A nanobody against a DUF4242 domain protein

The surface this nanobody covers is a helical face with acidic, basic and nonpolar side chains, together with nearby strand and loop residues. It belongs to a DUF4242 domain-containing protein from Pseudomonadota. All structures and binding changes here come from a computational model judging predicted interfaces, and none is measured.

Target sequence: MTIFSVRRRRAWVEPSQLEATAVKSERIANGQMRGRLRWIRSYILQEADGSLGSICIYEAHSAEVIAQHARLVGMPADEITPIRNTVIVQDDPIRRSRPETDAWSTRNPNRQERTEP

Starting nanobody: EVQLVESGGGLVQAGESLRLSCAASGSTSGILSMGWYRQPPGKQREGVAAIESDGILSYAESVKGRFAISKANAKNTVYLQMNSLRPEDTAVYYCKVLRRLQNYWGQGTQVTVSS

Co-folded model of the target and the binder:
């Protein structure tokens, strides 16, 4: 399998929509599409228009598998790019006073105004 | 924050059963799903079973019909009943809770199935 970067542009207006998408995305990846792709990490982006987008990192057999997953979930896959190499200089930031280390944990949990503990 | 306490792992022979439990405490409002991942020796972590806040159950194909996830009627405790265990089920099993787009992971419990 190959690692891919997936850009999803302006996919969500509210964090609750993203929450619903995340649950469904995990269910499909671990269920009916198990062994065809593996969700590794997502970075949630603040788009210029105030909506939310993402850069997601997947391991998959092909870009077509990633596109199929996106269709089943109901989210965009605007750019699907093979990742040739990975360079890790340091780990992603750990949110203060919490032991979180996977890609899911690096996303702000709500809209940015609500992410402060 | 969410604290997770896992229990129920151990060493068993093929064909036997184990029941894992995971109790969530702390800030438990807003839980979207609870479930289990496993990491077999020398392999990547993989999803096993999950129960979503709306009651949807999901299972990895390799465990369907053998494993059952359930949730205690009172609480934030999930169970994984593992029947007809096989050597390939040998792994560290991790409880995972998704709350408000944050993942919380248990420390893991070892399950070893001897042939």
């Amino acid at each position: 399998m190959t690692i891919f970067s997936v850009r999803r542009r302006r996919a969500w207006v509210e964090p609750s929509q993203l929450e619903a998408t995340a649950v469904k995305s995990e269910r499909i990846a671990n269920g009916q599409m198990r062994g065809r792709l593996r969700w590794i990490r997502s970075y949630i982006l603040q788009e210029a228009d105030g909506s939310l987008g993402s850069i997601c990192i997947y391991e998959a057999h092909s870009a077509e598998v990633i596109a199929q997953h996106a269709r089943l979930v109901g989210m965009p896959a605007d750019e699907i790019t093979p990742i040739r190499n990975t360079v890790i200089v340091q780990d992603d930031p750990i949110r203060r006073s919490r032991p979180e280390t996977d890609a899911w944990s690096t996303r702000n949990p709500n809209r940015q105004e609500r992410t402060e503990p | 924050e969410v604290q997770l306490v896992e229990s129920g792992g151990g060493l068993v022979q093929a064909g036997e059963s184990l029941r894992l439990s995971c109790a969530a405490s702390g800030s438990t409002s807003g839980i979207l799903s609870m479930g289990w991942y496993r990491q077999p020796p020398g392999k990547q972590r993989e999803g096993v079973a999950a129960i979503e806040s709306d009651g949807i159950l999901s299972y990895a194909e390799s465990v369907k019909g053998r494993f059952a996830i359930s949730k205690a009627n009172a609480k934030n405790t999930v169970y994984l009943q593992m029947n007809s265990l096989r050597p390939e089920d040998t792994a560290v099993y991790y409880c995972k809770v998704l709350r408000r787009l944050q993942n919380y992971w248990g420390q893991g419990t070892q399950v070893t199935v001897s042939s």

Positions run sequentially along each chain, not by an antibody numbering scheme. Each step makes one replacement in the incumbent, the best design so far, and is compared with it.

1. Is Q to D at position 102, in CDR3, predicted to be better, worse or a tie? Worse. The binder's Q102 only grazes target R95, and with aspartate the model finds no reliable placement for the nanobody. An acid near an arginine looks attractive on paper, but so light a contact does little to explain the result.

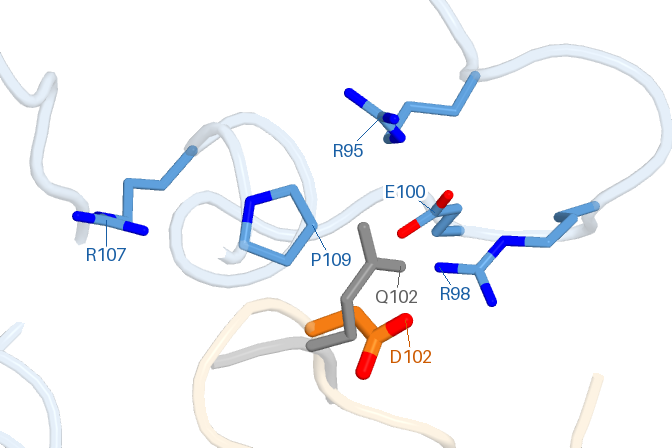
Q to D at position 102, overlaid on the earlier pose, with the old side chain gray, the new one orange and target residues, including R95, R98 and E100, blue. Here and below, any dashes link polar atoms that lie close in one sampled model; only those that persist from model to model count as bonds in the text.

2. Is L to K at position 32, in CDR1, predicted to strengthen binding? No, it appears to weaken it. The binder's L32 rests against target E19 and V23, while the lysine variant has no dependable pose. Lysine could in principle pair with E19, but a charged tip probably suits the nonpolar V23 poorly.

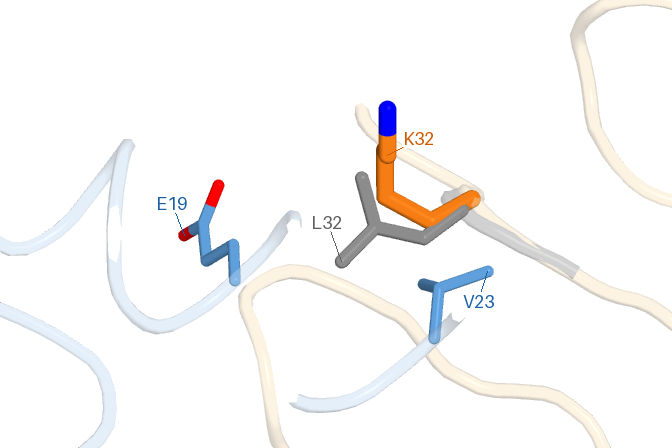
L to K at position 32, overlaid on the earlier pose, beside target E19 and V23.

3. True or false: K to D at position 96, in CDR3, would outperform the incumbent in predicted binding? False, it would underperform. The binder's K96 forms a salt bridge with target E26, and the variant cannot be docked with confidence. Reversing the charge presumably turns attraction into repulsion.

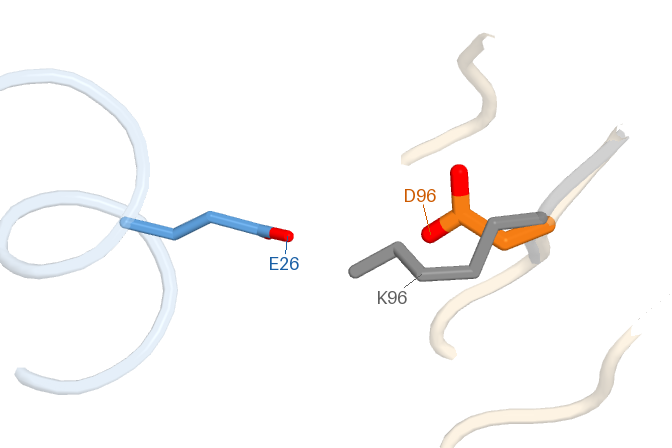
K to D at position 96, overlaid on the earlier pose, beside target E26.

4. With S to K at position 53, in CDR2, as the only difference, would predicted binding stay the same? No, it would increase. Neither residue touches the target consistently, so direct contacts do not explain the gain, though the nanobody shifts its position. K53 is carried forward in the new incumbent.

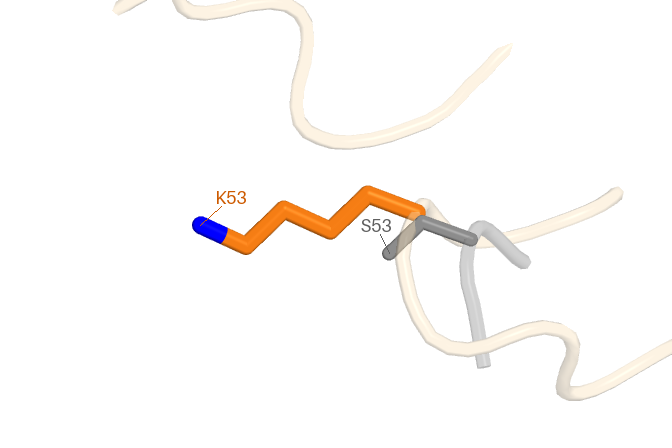
S to K at position 53, with no target residue near enough to draw.

5. How does N to S at position 103, in CDR3, affect the computed favourability of binding? It goes up. Again the pose moves, and neither side chain has a lasting target contact. The smaller serine may change how the loop settles, but that is conjecture. The incumbent now carries both K53 and S103.

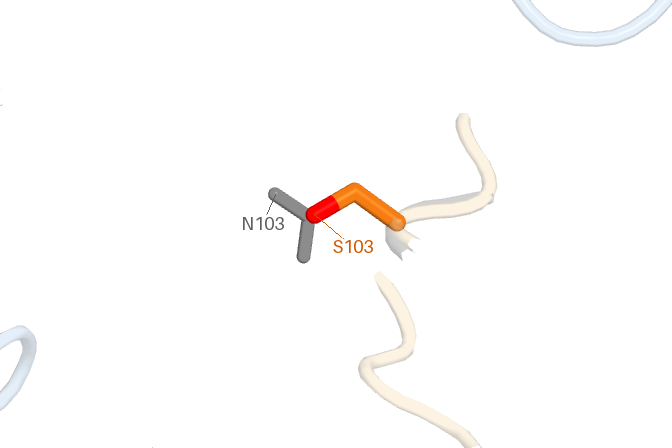
N to S at position 103, with the old binder overlaid on the new pose and no target residue near enough to draw.

6. Does L to F at position 32 help or hurt predicted binding? It hurts badly. Phenylalanine keeps leucine's contacts with target E19 and V23 and adds A20. As the pose shifts, binder R100 and L101 gain backbone hydrogen bonds to target E19, and L101 reaches target P15, but binder I56 leaves target R27. The ring may be too bulky to let the rest of the interface seat well, despite the added contacts.

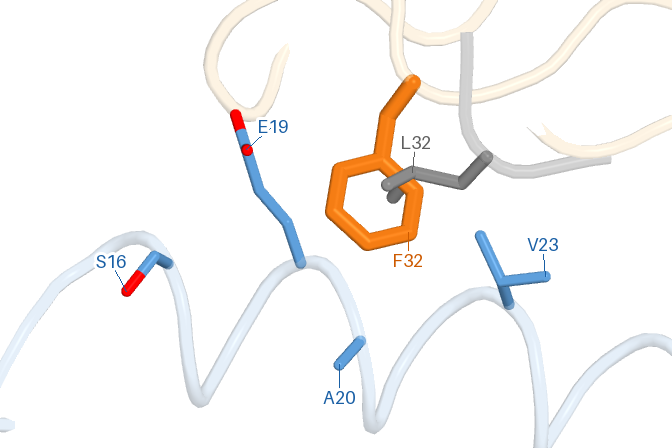
L to F at position 32, among target S16, E19, A20 and V23.

7. Is L to V at position 32 predicted to be better, worse or a tie? About a tie, so leucine stays. Valine still lies against target E19 and V23, suggesting that a smaller aliphatic group can do the same job. The pose shifts, and binder R100 and L101 gain the same contacts as in step 6, here without losing the one between binder I56 and target R27.

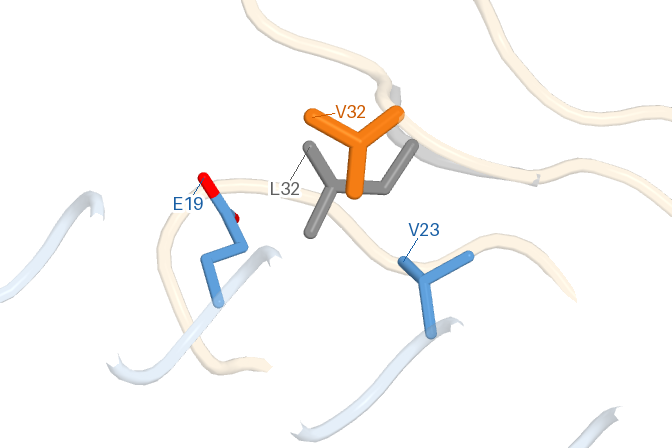
L to V at position 32, beside target E19 and V23.

8. Is L to I at position 101, in CDR3, expected to strengthen binding? No, it appears far weaker. The binder's L101 nestles against target L18 and E19, whereas isoleucine leaves the placement uncertain. The two are equal in size and similarly nonpolar, so shape is the likely issue: isoleucine branches closer to the backbone.

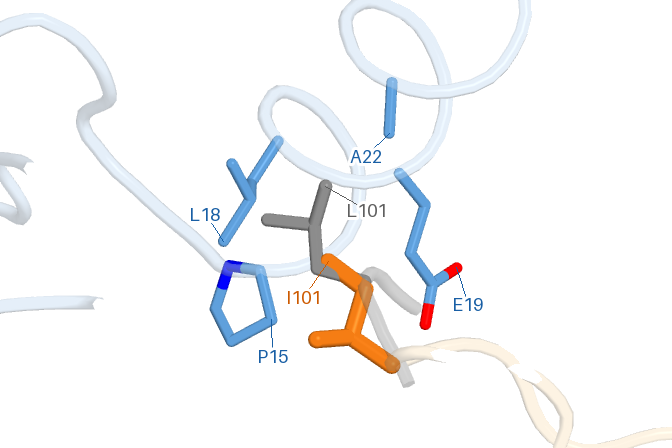
L to I at position 101, among target P15, L18, E19 and A22.

9. True or false: Y to S at position 104, in CDR3, would outperform the incumbent in modelled binding? False, it would fall far short. The binder's Y104 has no persistent target contact, yet serine yields no convincing pose. The contacts offer no explanation, although the ring might support the loop's shape.

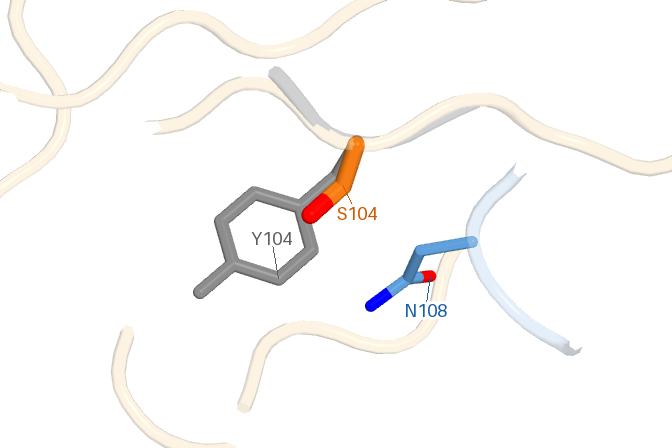
Y to S at position 104, overlaid on the earlier pose, near target N108.

10. With L to G at position 32 as the only difference, would predicted binding stay the same? No, it would drop sharply. Glycine has no side chain to lay against target E19 and V23, and no reliable pose emerges. Taken with lysine, phenylalanine and valine, this suggests a need for a medium-sized aliphatic residue.

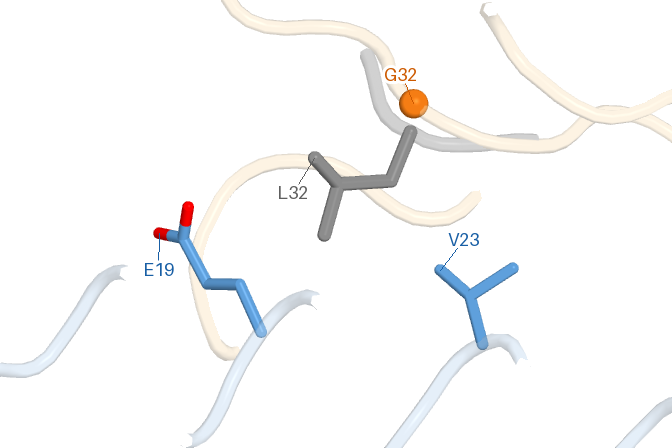
L to G at position 32, overlaid on the earlier pose, beside target E19 and V23.

11. How does L to F at position 101 affect the computed favourability of binding? It goes down steeply. Phenylalanine touches target L18 and E19, as leucine does, and adds P15 in a shifted pose. As with isoleucine, being nonpolar is not enough, which points to a spot that fits leucine's particular shape.

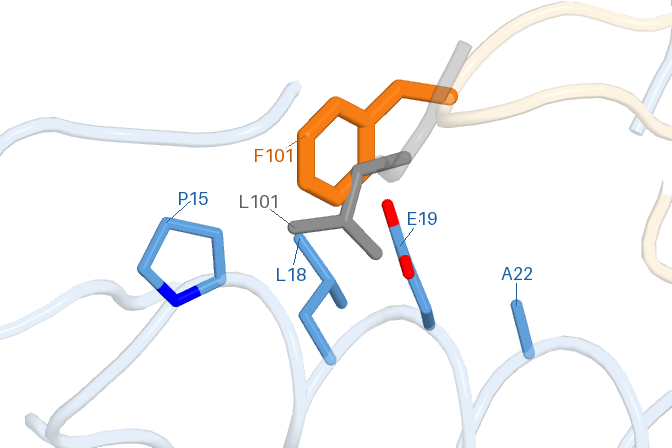
L to F at position 101, among target P15, L18, E19 and A22.

12. Does K to T at position 96 help or hurt predicted binding? It hurts greatly. Threonine is short and neutral, unable to form lysine's salt bridge with target E26, and the variant has no trustworthy pose. Repulsion alone, the suspect in step 3, therefore seems an incomplete explanation for this position.

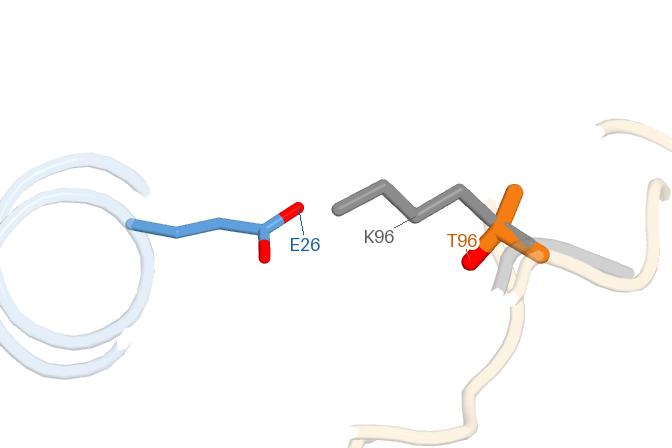
K to T at position 96, overlaid on the earlier pose, beside target E26.

13. Is Y to R at position 104 predicted to be better, worse or a tie? Much worse. Where tyrosine has no regular partner, arginine brushes target R95 and the pose moves. Like charges may be unwelcome, but neutral serine also does poorly here, so loss of the ring is the more plausible common cause.

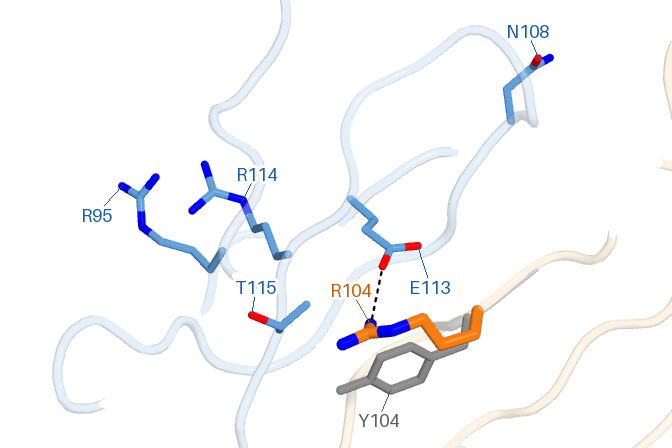
Y to R at position 104, with target R95, N108, E113, R114 and T115.

14. Is K to S at position 96 predicted to strengthen binding? No, it appears much weaker. Serine cannot replace the salt bridge to target E26, and the model fails to settle on a pose. Aspartate, threonine and serine all lack lysine's reach and positive charge, the likely reason they share this result.

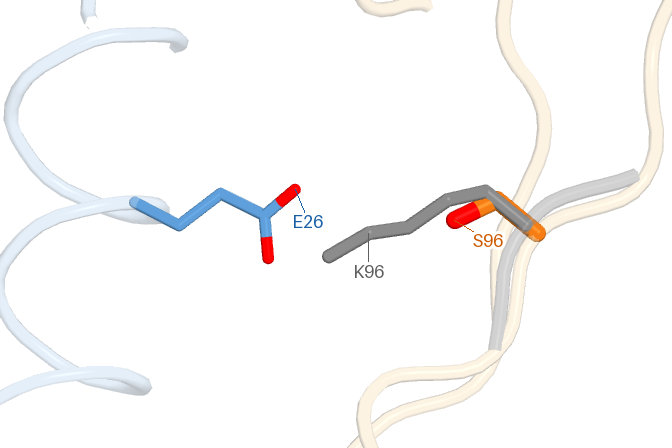
K to S at position 96, overlaid on the earlier pose, beside target E26.

15. True or false: S to R at position 33, in CDR1, would outperform the incumbent in predicted binding? False, the two would roughly tie, and serine stays. The binder's S33 hardly reaches target E26, while arginine lies against it and forms a salt bridge in a shifted pose. Since binder K96 already pairs with E26, a second positive partner may add little.

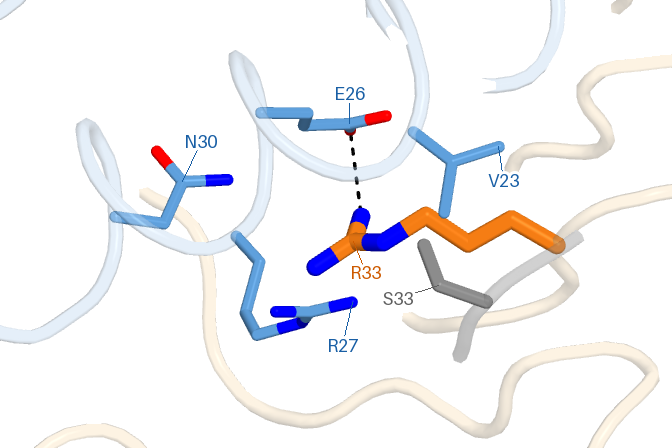
S to R at position 33, among target V23, E26, R27 and N30.

16. With I to D at position 56, in CDR2, as the only difference, would predicted binding stay the same? No, it would decrease. The binder's I56 leans on target R27, but aspartate holds no stable contact and the pose shifts. Arginine has a hydrocarbon stem as well as a charged tip, and isoleucine probably supplies nonpolar packing that a short acid cannot.

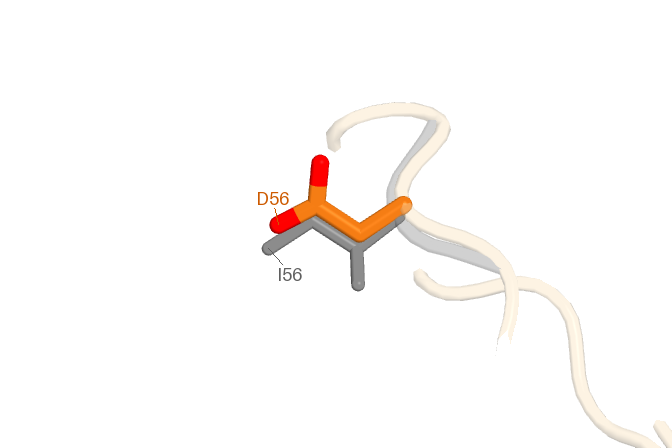
I to D at position 56, with the old binder overlaid on the new pose and no target residue near enough to draw.

17. How does Q to D at position 102, now alongside K53 and S103, affect the computed favourability of binding? It goes down sharply. In this incumbent, Q102 sits firmly against target R95, and aspartate again leaves no credible pose. The closer contact may explain why the loss is larger than in step 1.

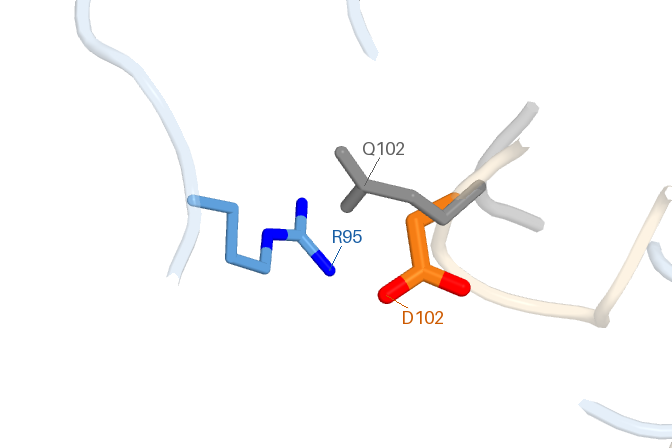
Q to D at position 102, overlaid on the earlier pose, beside target R95.

The best design overall comes from step 5 and carries S to K at position 53 and N to S at position 103. Its predicted binding is far better than the start's, and its modelled interface is moderately confident.

Final nanobody: EVQLVESGGGLVQAGESLRLSCAASGSTSGILSMGWYRQPPGKQREGVAAIEKDGILSYAESVKGRFAISKANAKNTVYLQMNSLRPEDTAVYYCKVLRRLQSYWGQGTQVTVSS

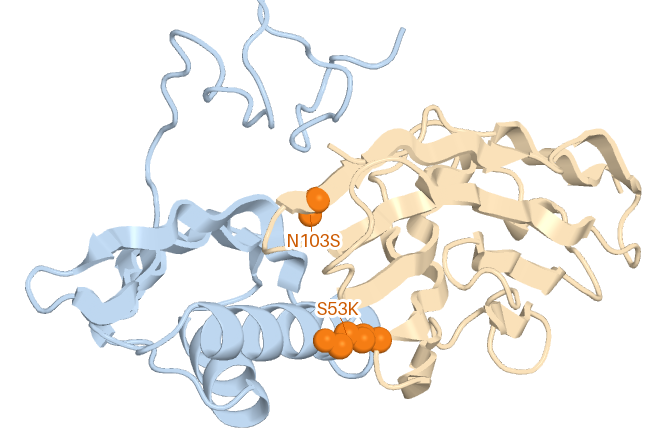
The whole final complex, with the target pale blue, the binder pale orange and the changed side chains at positions 53 and 103 as orange spheres.

What does this target want from a binder? Along its helical face, the predictions favor lysine at binder position 96 for target E26, leucine or valine at 32 for target E19 and V23, leucine at 101 for target L18 and E19, and isoleucine over aspartate at 56 for target R27. They also favor glutamine at 102 against target R95, and binder K53, S103 and Y104, none of which has a steady contact.

Other binder residues contribute contacts but are never varied: E52 lies against target V23 and forms a salt bridge with R27, Y37 hydrogen-bonds to target E26 and N30, Q44 does so to target R38, and E46, G47 and A60 gather around target R34.

The predictions argue against removing the positive charge at 96, putting an aromatic ring at 32 or 101, using lysine or glycine at 32 or isoleucine at 101, placing aspartate at 56 or 102, and giving up the tyrosine at 104.